Target: Hpt domain-containing protein from Alphaproteobacteria: MTERPDQAGRGKGKKMLTNGRTKRRQASKTEAADPAIFDRAQLHQYTAGNGALERELIGLFLGQFAPIRAQLDAAQSGDDWKFAAHTLKGSARSIGAPKIAALAERLETMGYPGPKRRKQAILSELDRAMAAFAMEAEKVVG

Starting nanobody, numbered sequentially along the chain: DVQLVESGGGLVQPGGSLRLSCAASESIFPNDIMAWYRQGPGEQRELVAVIAGDTDTAYADSVKGRFTISRDNAKNMVYLLMSNLRPEDTAVYYCNRIRKGPWGQGTQVTVSS

Modelled complex:
């Protein structure tokens, strides 16, 4: 009779070992430019050069990061995860934060729950990028 | 909302060290971006150090390698360890959640021989 209880377990996380490859990918990463922390020209273009609007948008973005970041920590479904990552990506693109946008896209593409070690590494990189962005953006609003 | 009280300032000679403390009146969420600012005589307030998450930091070029920001979320505290202080570090130091007001009274740091 049909004996197909071979339901796939949840061994998905073990595929995401990230040794060795990092060393081999160094040259490729060096060739590809890292996204900028803050692209003031992009923000300037989006705001049509309106300085007051630029300051307002930077303030809103800085203020919304903590709630969005908490949503990523608290996510309990793929929909929760995708909504938070997608929102961060869109906001970061609008404000001229292409590094943060790229990290948010990696989180979105990775999906939920995602490999635990890779997720934590990207979130740490996101926090670091956000600290750097805040430092750069304060020079503008300053 | 959240009130932040700075302390730990004082008079110190060049090359000296101080540790500033920032006590929050309410819980600081782990994802709040916390910062130290300073305002020297006749100067605009400037961002000095930022911490996001537990250990992800950024610093103004003028203090890199000399200042360390840290946080203790269980105690609702943020710290600024300042070493190798210089006369140009003389300022009133403020902590805040990034892009939030209001400002506290700050704590005076004076570096003078």
């Amino acid at each position: 009779m049909t004996e197909r209880p071979d339901q796939a377990g949840r061994g998905k996380g073990k595929k995401m070992l990230t040794n060795g490859r990092t060393k081999r990918r160094q040259a490729s990463k060096t060739e590809a430019a890292d996204p900028a922390i803050f692209d003031r020209a992009q923000l300037h273009q989006y705001t049509a050069g309106n300085g007051a609007l630029e300051r307002e948008l930077i303030g809103l973005f800085l203020g919304q990061f903590a709630p969005i970041r908490a949503q990523l920590d608290a996510a309990q479904s793929g929909d929760d995860w995708k909504f938070a990552a997608h929102t961060l990506k869109g906001s970061a693109r609008s404000i001229g934060a292409p590094k943060i946008a790229a990290l948010a896209e990696r989180l979105e593409t990775m999906g939920y729950p995602g490999p635990k070690r890779r997720k934590q590494a990207i979130l740490s990189e996101l926090d670091r990028a956000m600290a750097a962005f805040a430092m750069e953006a304060e020079k503008v609003v300053g | 909302d959240v009130q932040l009280v700075e302390s730990g300032g004082g008079l110190v000679q060049p090359g000296g060290s101080l540790r500033l403390s920032c006590a929050a009146s309410e819980s600081i969420f782990p994802n709040d971006i916390m910062a130290w600012y300073r305002q020297g005589p006749g100067e605009q307030r400037e961002l000095v150090a930022v911490i996001a998450g537990d250990t992800d930091t950024a610093y103004a070029d003028s203090v890199k390698g000399r200042f360390t920001i840290s946080r203790d979320n269980a105690k609702n505290m943020v710290y600024l360890l300042m070493s190798n202080l210089r006369p140009e570090d003389t300022a009133v130091y403020y902590c805040n959640r990034i892009r939030k007001g209001p400002w506290g009274q700050g704590t005076q740091v004076t570096v003078s021989s």

All structures and binding effects described here were predicted by computation, not measured in a laboratory.

## Round 1: position 56

The first mutation was p.Asp56Thr, in the nanobody's CDR2. Asp56 lay against target Asp127 and Arg128, meeting a like charge in the former and forming a salt bridge with the latter. Predicted binding was greatly reduced, and the starting design stayed. No reliable binding mode emerged, possibly because threonine, which branches next to the backbone, fitted poorly here.

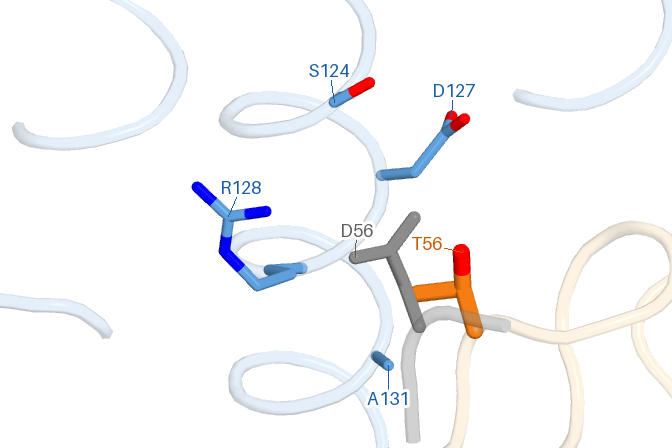
The p.Asp56Thr site near target Asp127 and Arg128, with the old side chain gray, the new one orange and target residues blue. These views use one predicted model apiece and draw its polar contacts as dashes; some don't hold up in repeat predictions, and the text doesn't count them.

## Round 2: positions 52 and 99

In p.Ala52Ile + p.Arg99Met, the CDR2 alanine had touched target Asp127, and the CDR3 arginine target Leu62. The pair reduced predicted binding and was dropped. The complex was too uncertain to show new contacts or implicate either mutation.

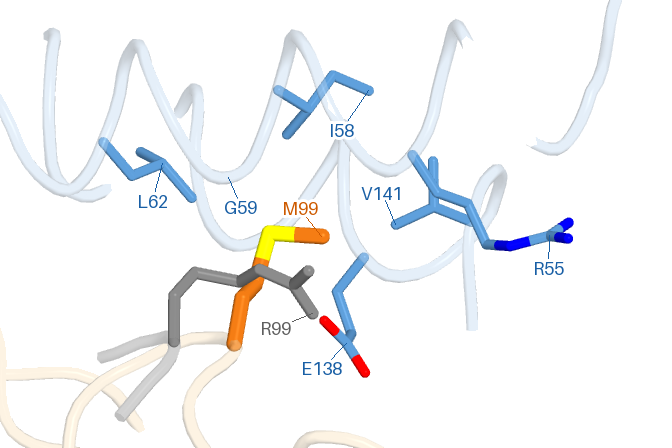
The p.Arg99Met site with target Gly59, Leu62 and Glu138.

## Round 3: positions 59 and 99

Next came p.Tyr59Val + p.Arg99Gly. Nanobody Tyr59 only grazed target Met135, while Arg99 rested on target Leu62. Predicted binding was sharply reduced, so neither was kept. The nanobody found no convincing placement. Glycine may have sacrificed packing and loosened CDR3, though valine could also have been responsible.

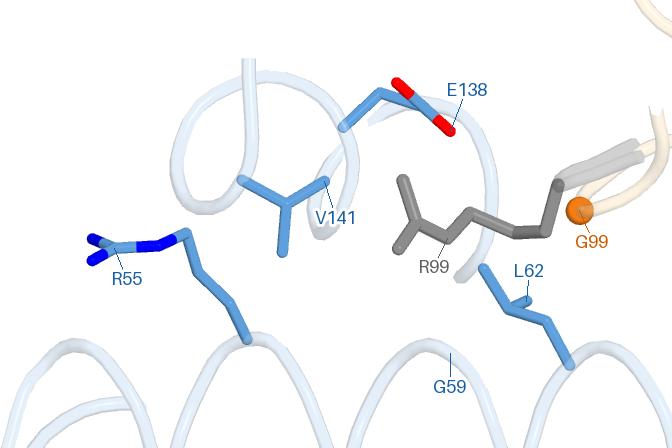
The p.Arg99Gly variant laid onto the earlier design's pose, near target Leu62 and Glu138.

## Round 4: positions 52 and 58

The mutations p.Ala52Gln + p.Ala58Leu enlarged two CDR2 alanines, the first touching target Asp127 and the second Ala131 and Met135. With predicted binding greatly reduced, the starting design stood. No dependable structure resulted, leaving it unclear which side chain was poorly accommodated.

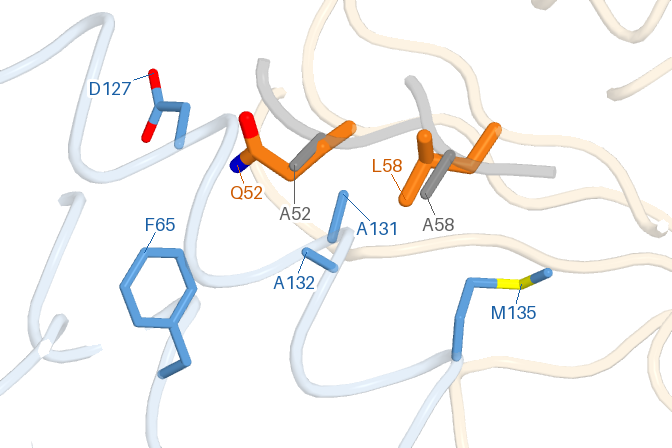
The p.Ala52Gln + p.Ala58Leu sites with target Phe65, Asp127, Ala131 and Met135.

## Round 5: position 58

A single mutation, p.Ala58Gln, replaced the alanine facing target Ala131 and Met135. Predicted binding improved, making this the best design so far. Gln58 retained those neighbors and also reached target Ala132. It probably covered more of the helix while its polar tip remained compatible with water.

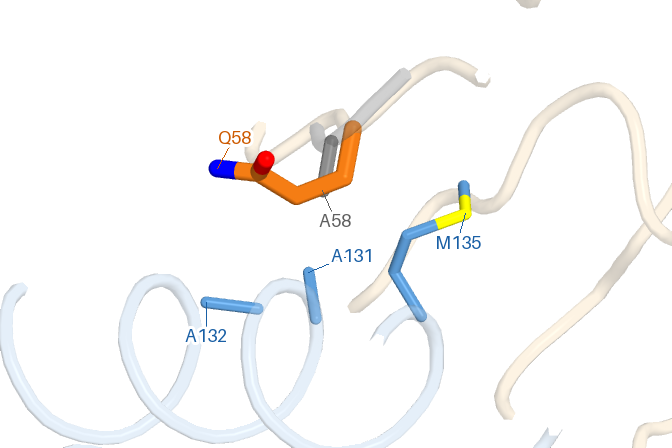
The p.Ala58Gln site with target Ala131, Ala132 and Met135.

## Round 6: positions 58 and 98

On that background came p.Gln58Asp + p.Ile98Tyr. Gln58 lay across target Ala131, Ala132 and Met135, and CDR3 Ile98 now touched target Leu62. Predicted binding was reduced, and the Gln58 design remained.

Asp58 kept the same neighbors. Tyr98 contacted target Leu62 and Ala134 and hydrogen-bonded to Glu138 and the Ala134 backbone. Nanobody Val50 also gained target Met135, and Arg99 gained Val141. These additions did not explain the loss, although placing aspartate's charge against nonpolar residues may have been costly.

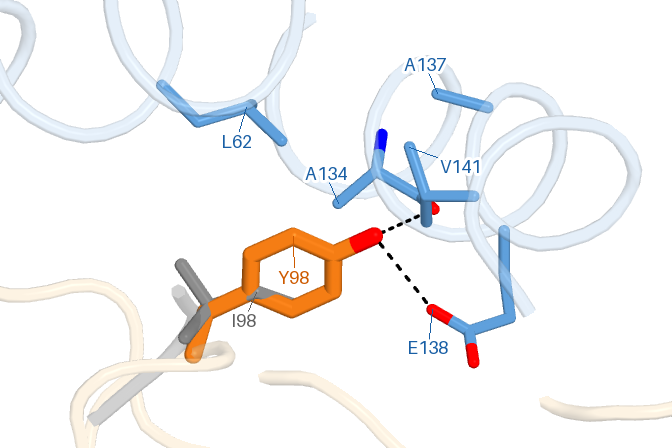
The p.Ile98Tyr site with target Leu62, Ala134 and Glu138.

## Round 7: position 56

With p.Asp56Ile, the aspartate beside target Asp127 and salt-bridged to Arg128 became a hydrophobic residue. The result was a large reduction in predicted binding, and the mutation was discarded. The docking was again unreliable. Isoleucine branches at its beta carbon, as threonine does, which suggested a shared problem of shape.

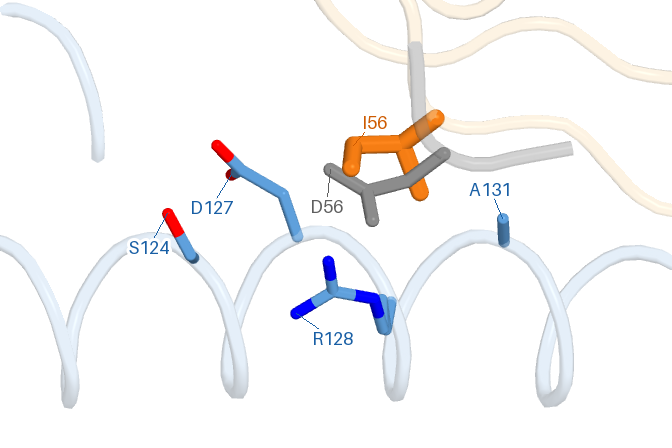
The p.Asp56Ile site with target Ser124, Asp127 and Arg128.

## Round 8: positions 33 and 98

The pair p.Ile33Phe + p.Ile98Glu altered CDR1 Ile33, which sat on target Phe65 and Met130, and Ile98, which touched target Leu62. Predicted binding was heavily reduced, and both isoleucines stayed. No trustworthy complex was obtained. The ring may have been too bulky, or glutamate ill-suited to a nonpolar patch near target Glu138.

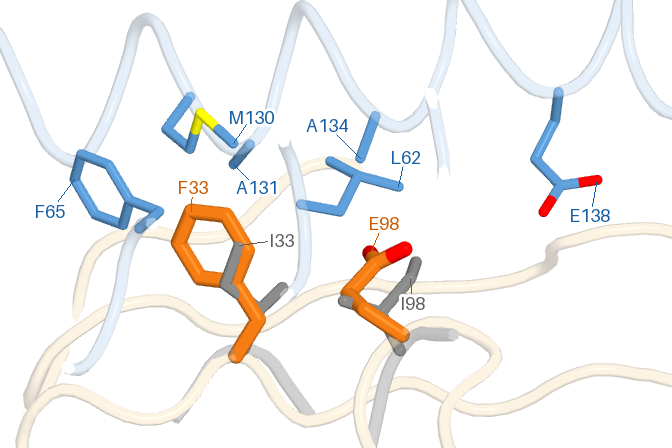
The p.Ile33Phe + p.Ile98Glu sites with target Leu62, Phe65, Met130 and Glu138.

## Round 9: positions 56 and 99

This round combined p.Asp56Val + p.Arg99Ile. Asp56 still faced target Asp127 and Arg128, while Arg99 touched target Gly59 and Leu62 and hydrogen-bonded to the Gly59 backbone. Predicted binding was greatly reduced, so the pair was set aside. The binding mode was unresolved. Valine fitted the pattern of beta-branched residues at 56, but Ile99 may have contributed.

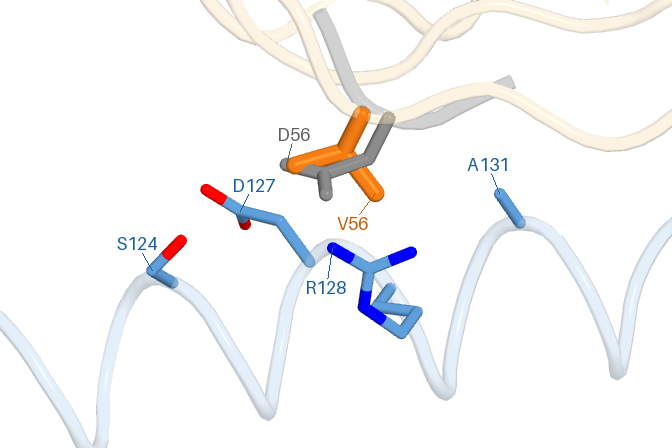
The p.Asp56Val site with target Asp127, Arg128 and Ala131.

## Round 10: positions 52 and 59

In p.Ala52Met + p.Tyr59Phe, the alanine had contacted target Asp127 and the tyrosine had brushed target Met135. Predicted binding was reduced, leaving the Gln58 design in place.

Met52 added target Phe65, while Phe59 remained peripheral. Elsewhere, nanobody Val50 reached target Met135, Lys100 reached Gly63, and Arg99 formed a salt bridge with Glu138. The contacts offered no clear explanation, though methionine may have been too long for the space.

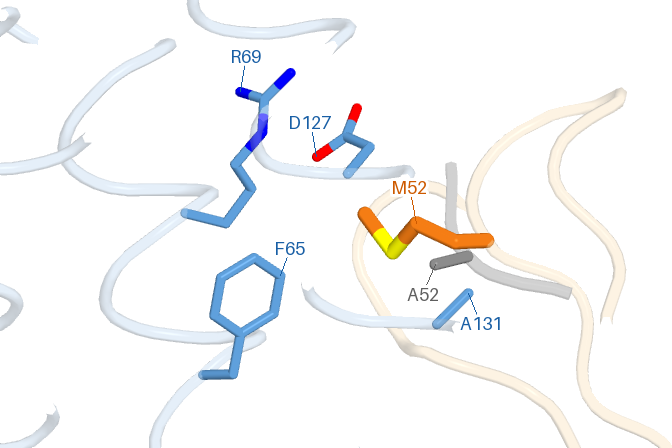
The p.Ala52Met site with target Phe65, Asp127 and Ala131.

## Round 11: position 98

Here p.Ile98Tyr was tested alone, replacing the isoleucine against target Leu62. It reduced predicted binding and was not retained.

Tyrosine again touched target Leu62 and Ala134, with hydrogen bonds to Glu138 and the Ala134 backbone. Neighboring Arg99 gained a salt bridge to target Glu138 but lost its packing against Gly59 and Leu62. The larger ring may have disturbed CDR3 more than its polar contacts repaid. Tyrosine alone could therefore also account for round 6.

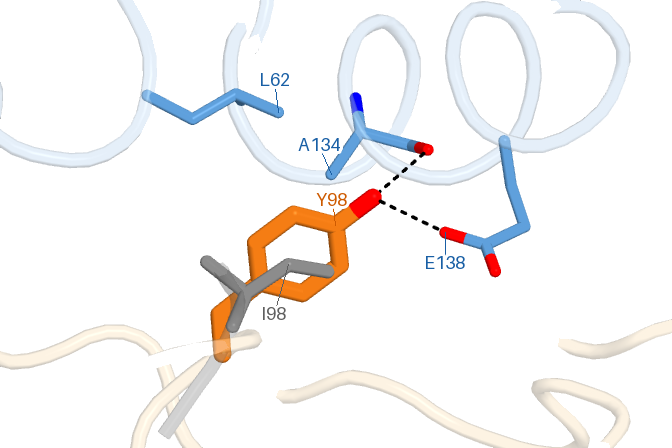
The p.Ile98Tyr site with target Leu62, Ala134 and Glu138.

## Round 12: positions 31 and 32

Two CDR1 residues changed in p.Asn31Tyr + p.Asp32Glu. Asn31 touched target Ala66 and Arg69, whereas Asp32 only skimmed Ala66. Predicted binding improved, and both joined Gln58 in the best design so far.

Tyr31 extended over target Ala66, Arg69, Ala70 and Asp73, hydrogen-bonding to Asp73. Glu32 stayed marginal, and nanobody Ile98 picked up target Ala134. A ring covering the helix with its hydroxyl near an acid was the likelier cause, but neither mutation was tested separately.

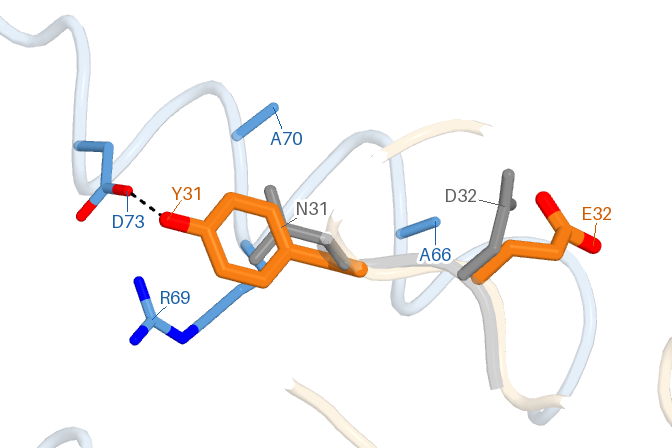
The p.Asn31Tyr + p.Asp32Glu sites with target Ala66, Arg69, Ala70 and Asp73.

## Round 13: position 56

The mutation p.Asp56Ala shortened the residue that lay near target Asp127 and formed the salt bridge with Arg128. Predicted binding was greatly improved, and Ala56 was carried forward.

Alanine still touched both target residues, without the salt bridge or the like-charge encounter. Removing the repulsion apparently outweighed losing the bridge. Threonine, isoleucine and valine had removed the charge too, albeit in earlier backgrounds, so alanine's small, unbranched shape probably mattered as well.

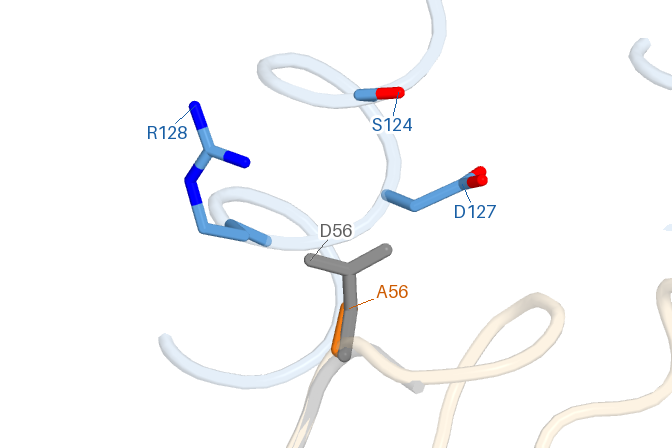
The p.Asp56Ala site with target Ser124, Asp127 and Arg128.

## Round 14: positions 33 and 98

In p.Ile33Leu + p.Ile98Leu, Ile33 had rested on target Phe65 and Met130, and Ile98 on Leu62 and Ala134. Predicted binding was essentially unchanged, so the isoleucines were kept. Both leucines preserved those contacts, and Leu33 added target Leu62 while nanobody Arg99 lost it. Similar size and hydrophobicity probably made the exchange tolerable.

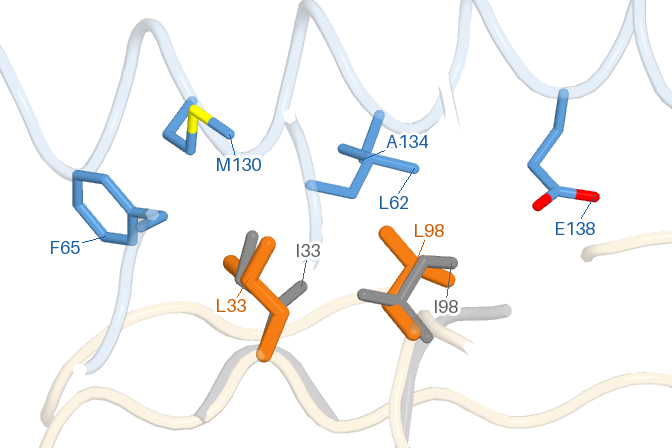
The p.Ile33Leu + p.Ile98Leu sites with target Leu62, Phe65, Met130 and Ala134.

## Round 15: positions 57 and 100

The pair p.Thr57Leu + p.Lys100Arg changed residues at the interface's edge, in faint contact with target Ala131 and Gly63 respectively. Predicted binding was strongly reduced, and neither was adopted. Leu57 made no consistent target contact, while Arg100 settled against Gly63. Such modest differences did not explain the large loss, which might have involved loop shape.

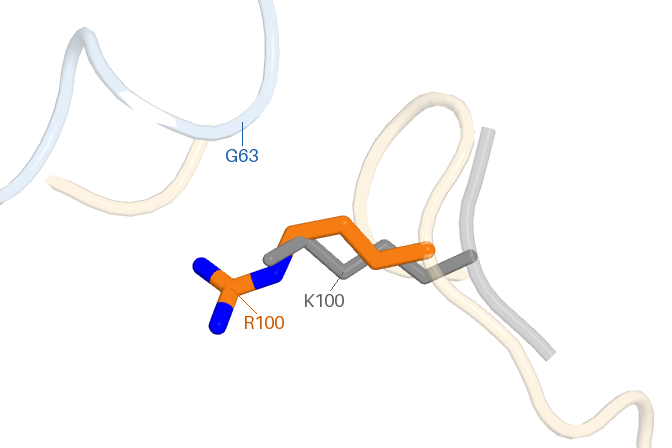
The p.Lys100Arg site beside target Gly63.

## Round 16: positions 52 and 99

In p.Ala52Val + p.Arg99Phe, Ala52 had been touching target Ala131, while Arg99 contacted Leu62 and formed a salt bridge with Glu138. Together they improved predicted binding and were kept.

Val52 nestled among target Phe65, Asp127, Met130 and Ala131. Phe99 gave up the salt bridge but spread across target Ile58, Gly59, Leu62, Glu138 and Val141. Nanobody Tyr31 also gained a hydrogen bond to target Arg69. Fuller nonpolar packing was the likely benefit, although the two contributions could not be separated.

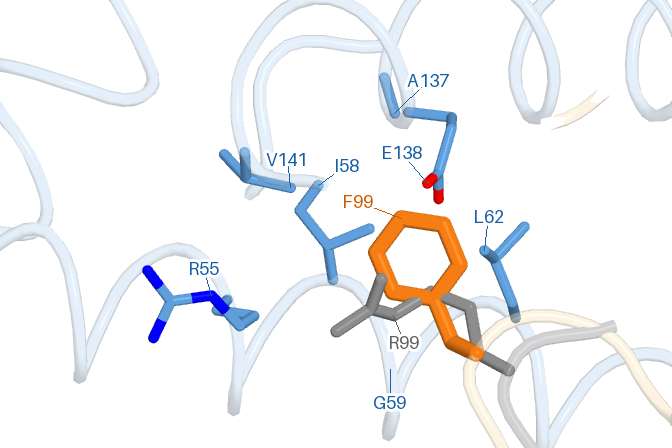
The p.Arg99Phe site with target Ile58, Gly59, Leu62, Glu138 and Val141.

## What the predictions favored

The best design overall carried p.Asn31Tyr + p.Asp32Glu + p.Ala52Val + p.Asp56Ala + p.Ala58Gln + p.Arg99Phe. Its interface was modelled with confidence, and its predicted binding was greatly improved over the start.

Final sequence: DVQLVESGGGLVQPGGSLRLSCAASESIFPYEIMAWYRQGPGEQRELVAVIVGDTATQYADSVKGRFTISRDNAKNMVYLLMSNLRPEDTAVYYCNRIFKGPWGQGTQVTVSS

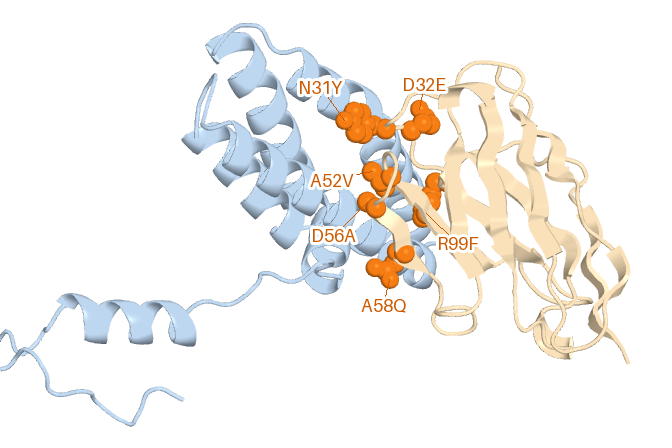
The final complex, with the target pale blue, the nanobody pale orange and side chains differing from the start as orange spheres.

The predictions favored close, largely nonpolar coverage of the target's helices. Medium aliphatic residues, isoleucine or leucine, suited nanobody positions 33 and 98, over target Phe65, Met130, Leu62 and Ala134. Compact Val52 and aromatic Phe99, gained together, extended that coverage. Leu47 against target Met135 and Glu138, and Val50 against Ala131, also contributed contacts but were never varied.

Around this center, the predictions preferred tyrosine at 31, tested alongside Glu32, for target Arg69 and Asp73; neutral glutamine at 58 over Ala131, Ala132 and Met135; and small, uncharged alanine at 56 beside Asp127 and Arg128.

The clearest things to avoid were an acidic or beta-branched residue at 56 and tyrosine at 98. Residues larger than valine at 52, phenylalanine at 33, glutamate at 98 and the Leu57 and Arg100 combination were also disfavored, but only in paired tests. Extra hydrogen bonds or salt bridges alone did not ensure improved predicted binding.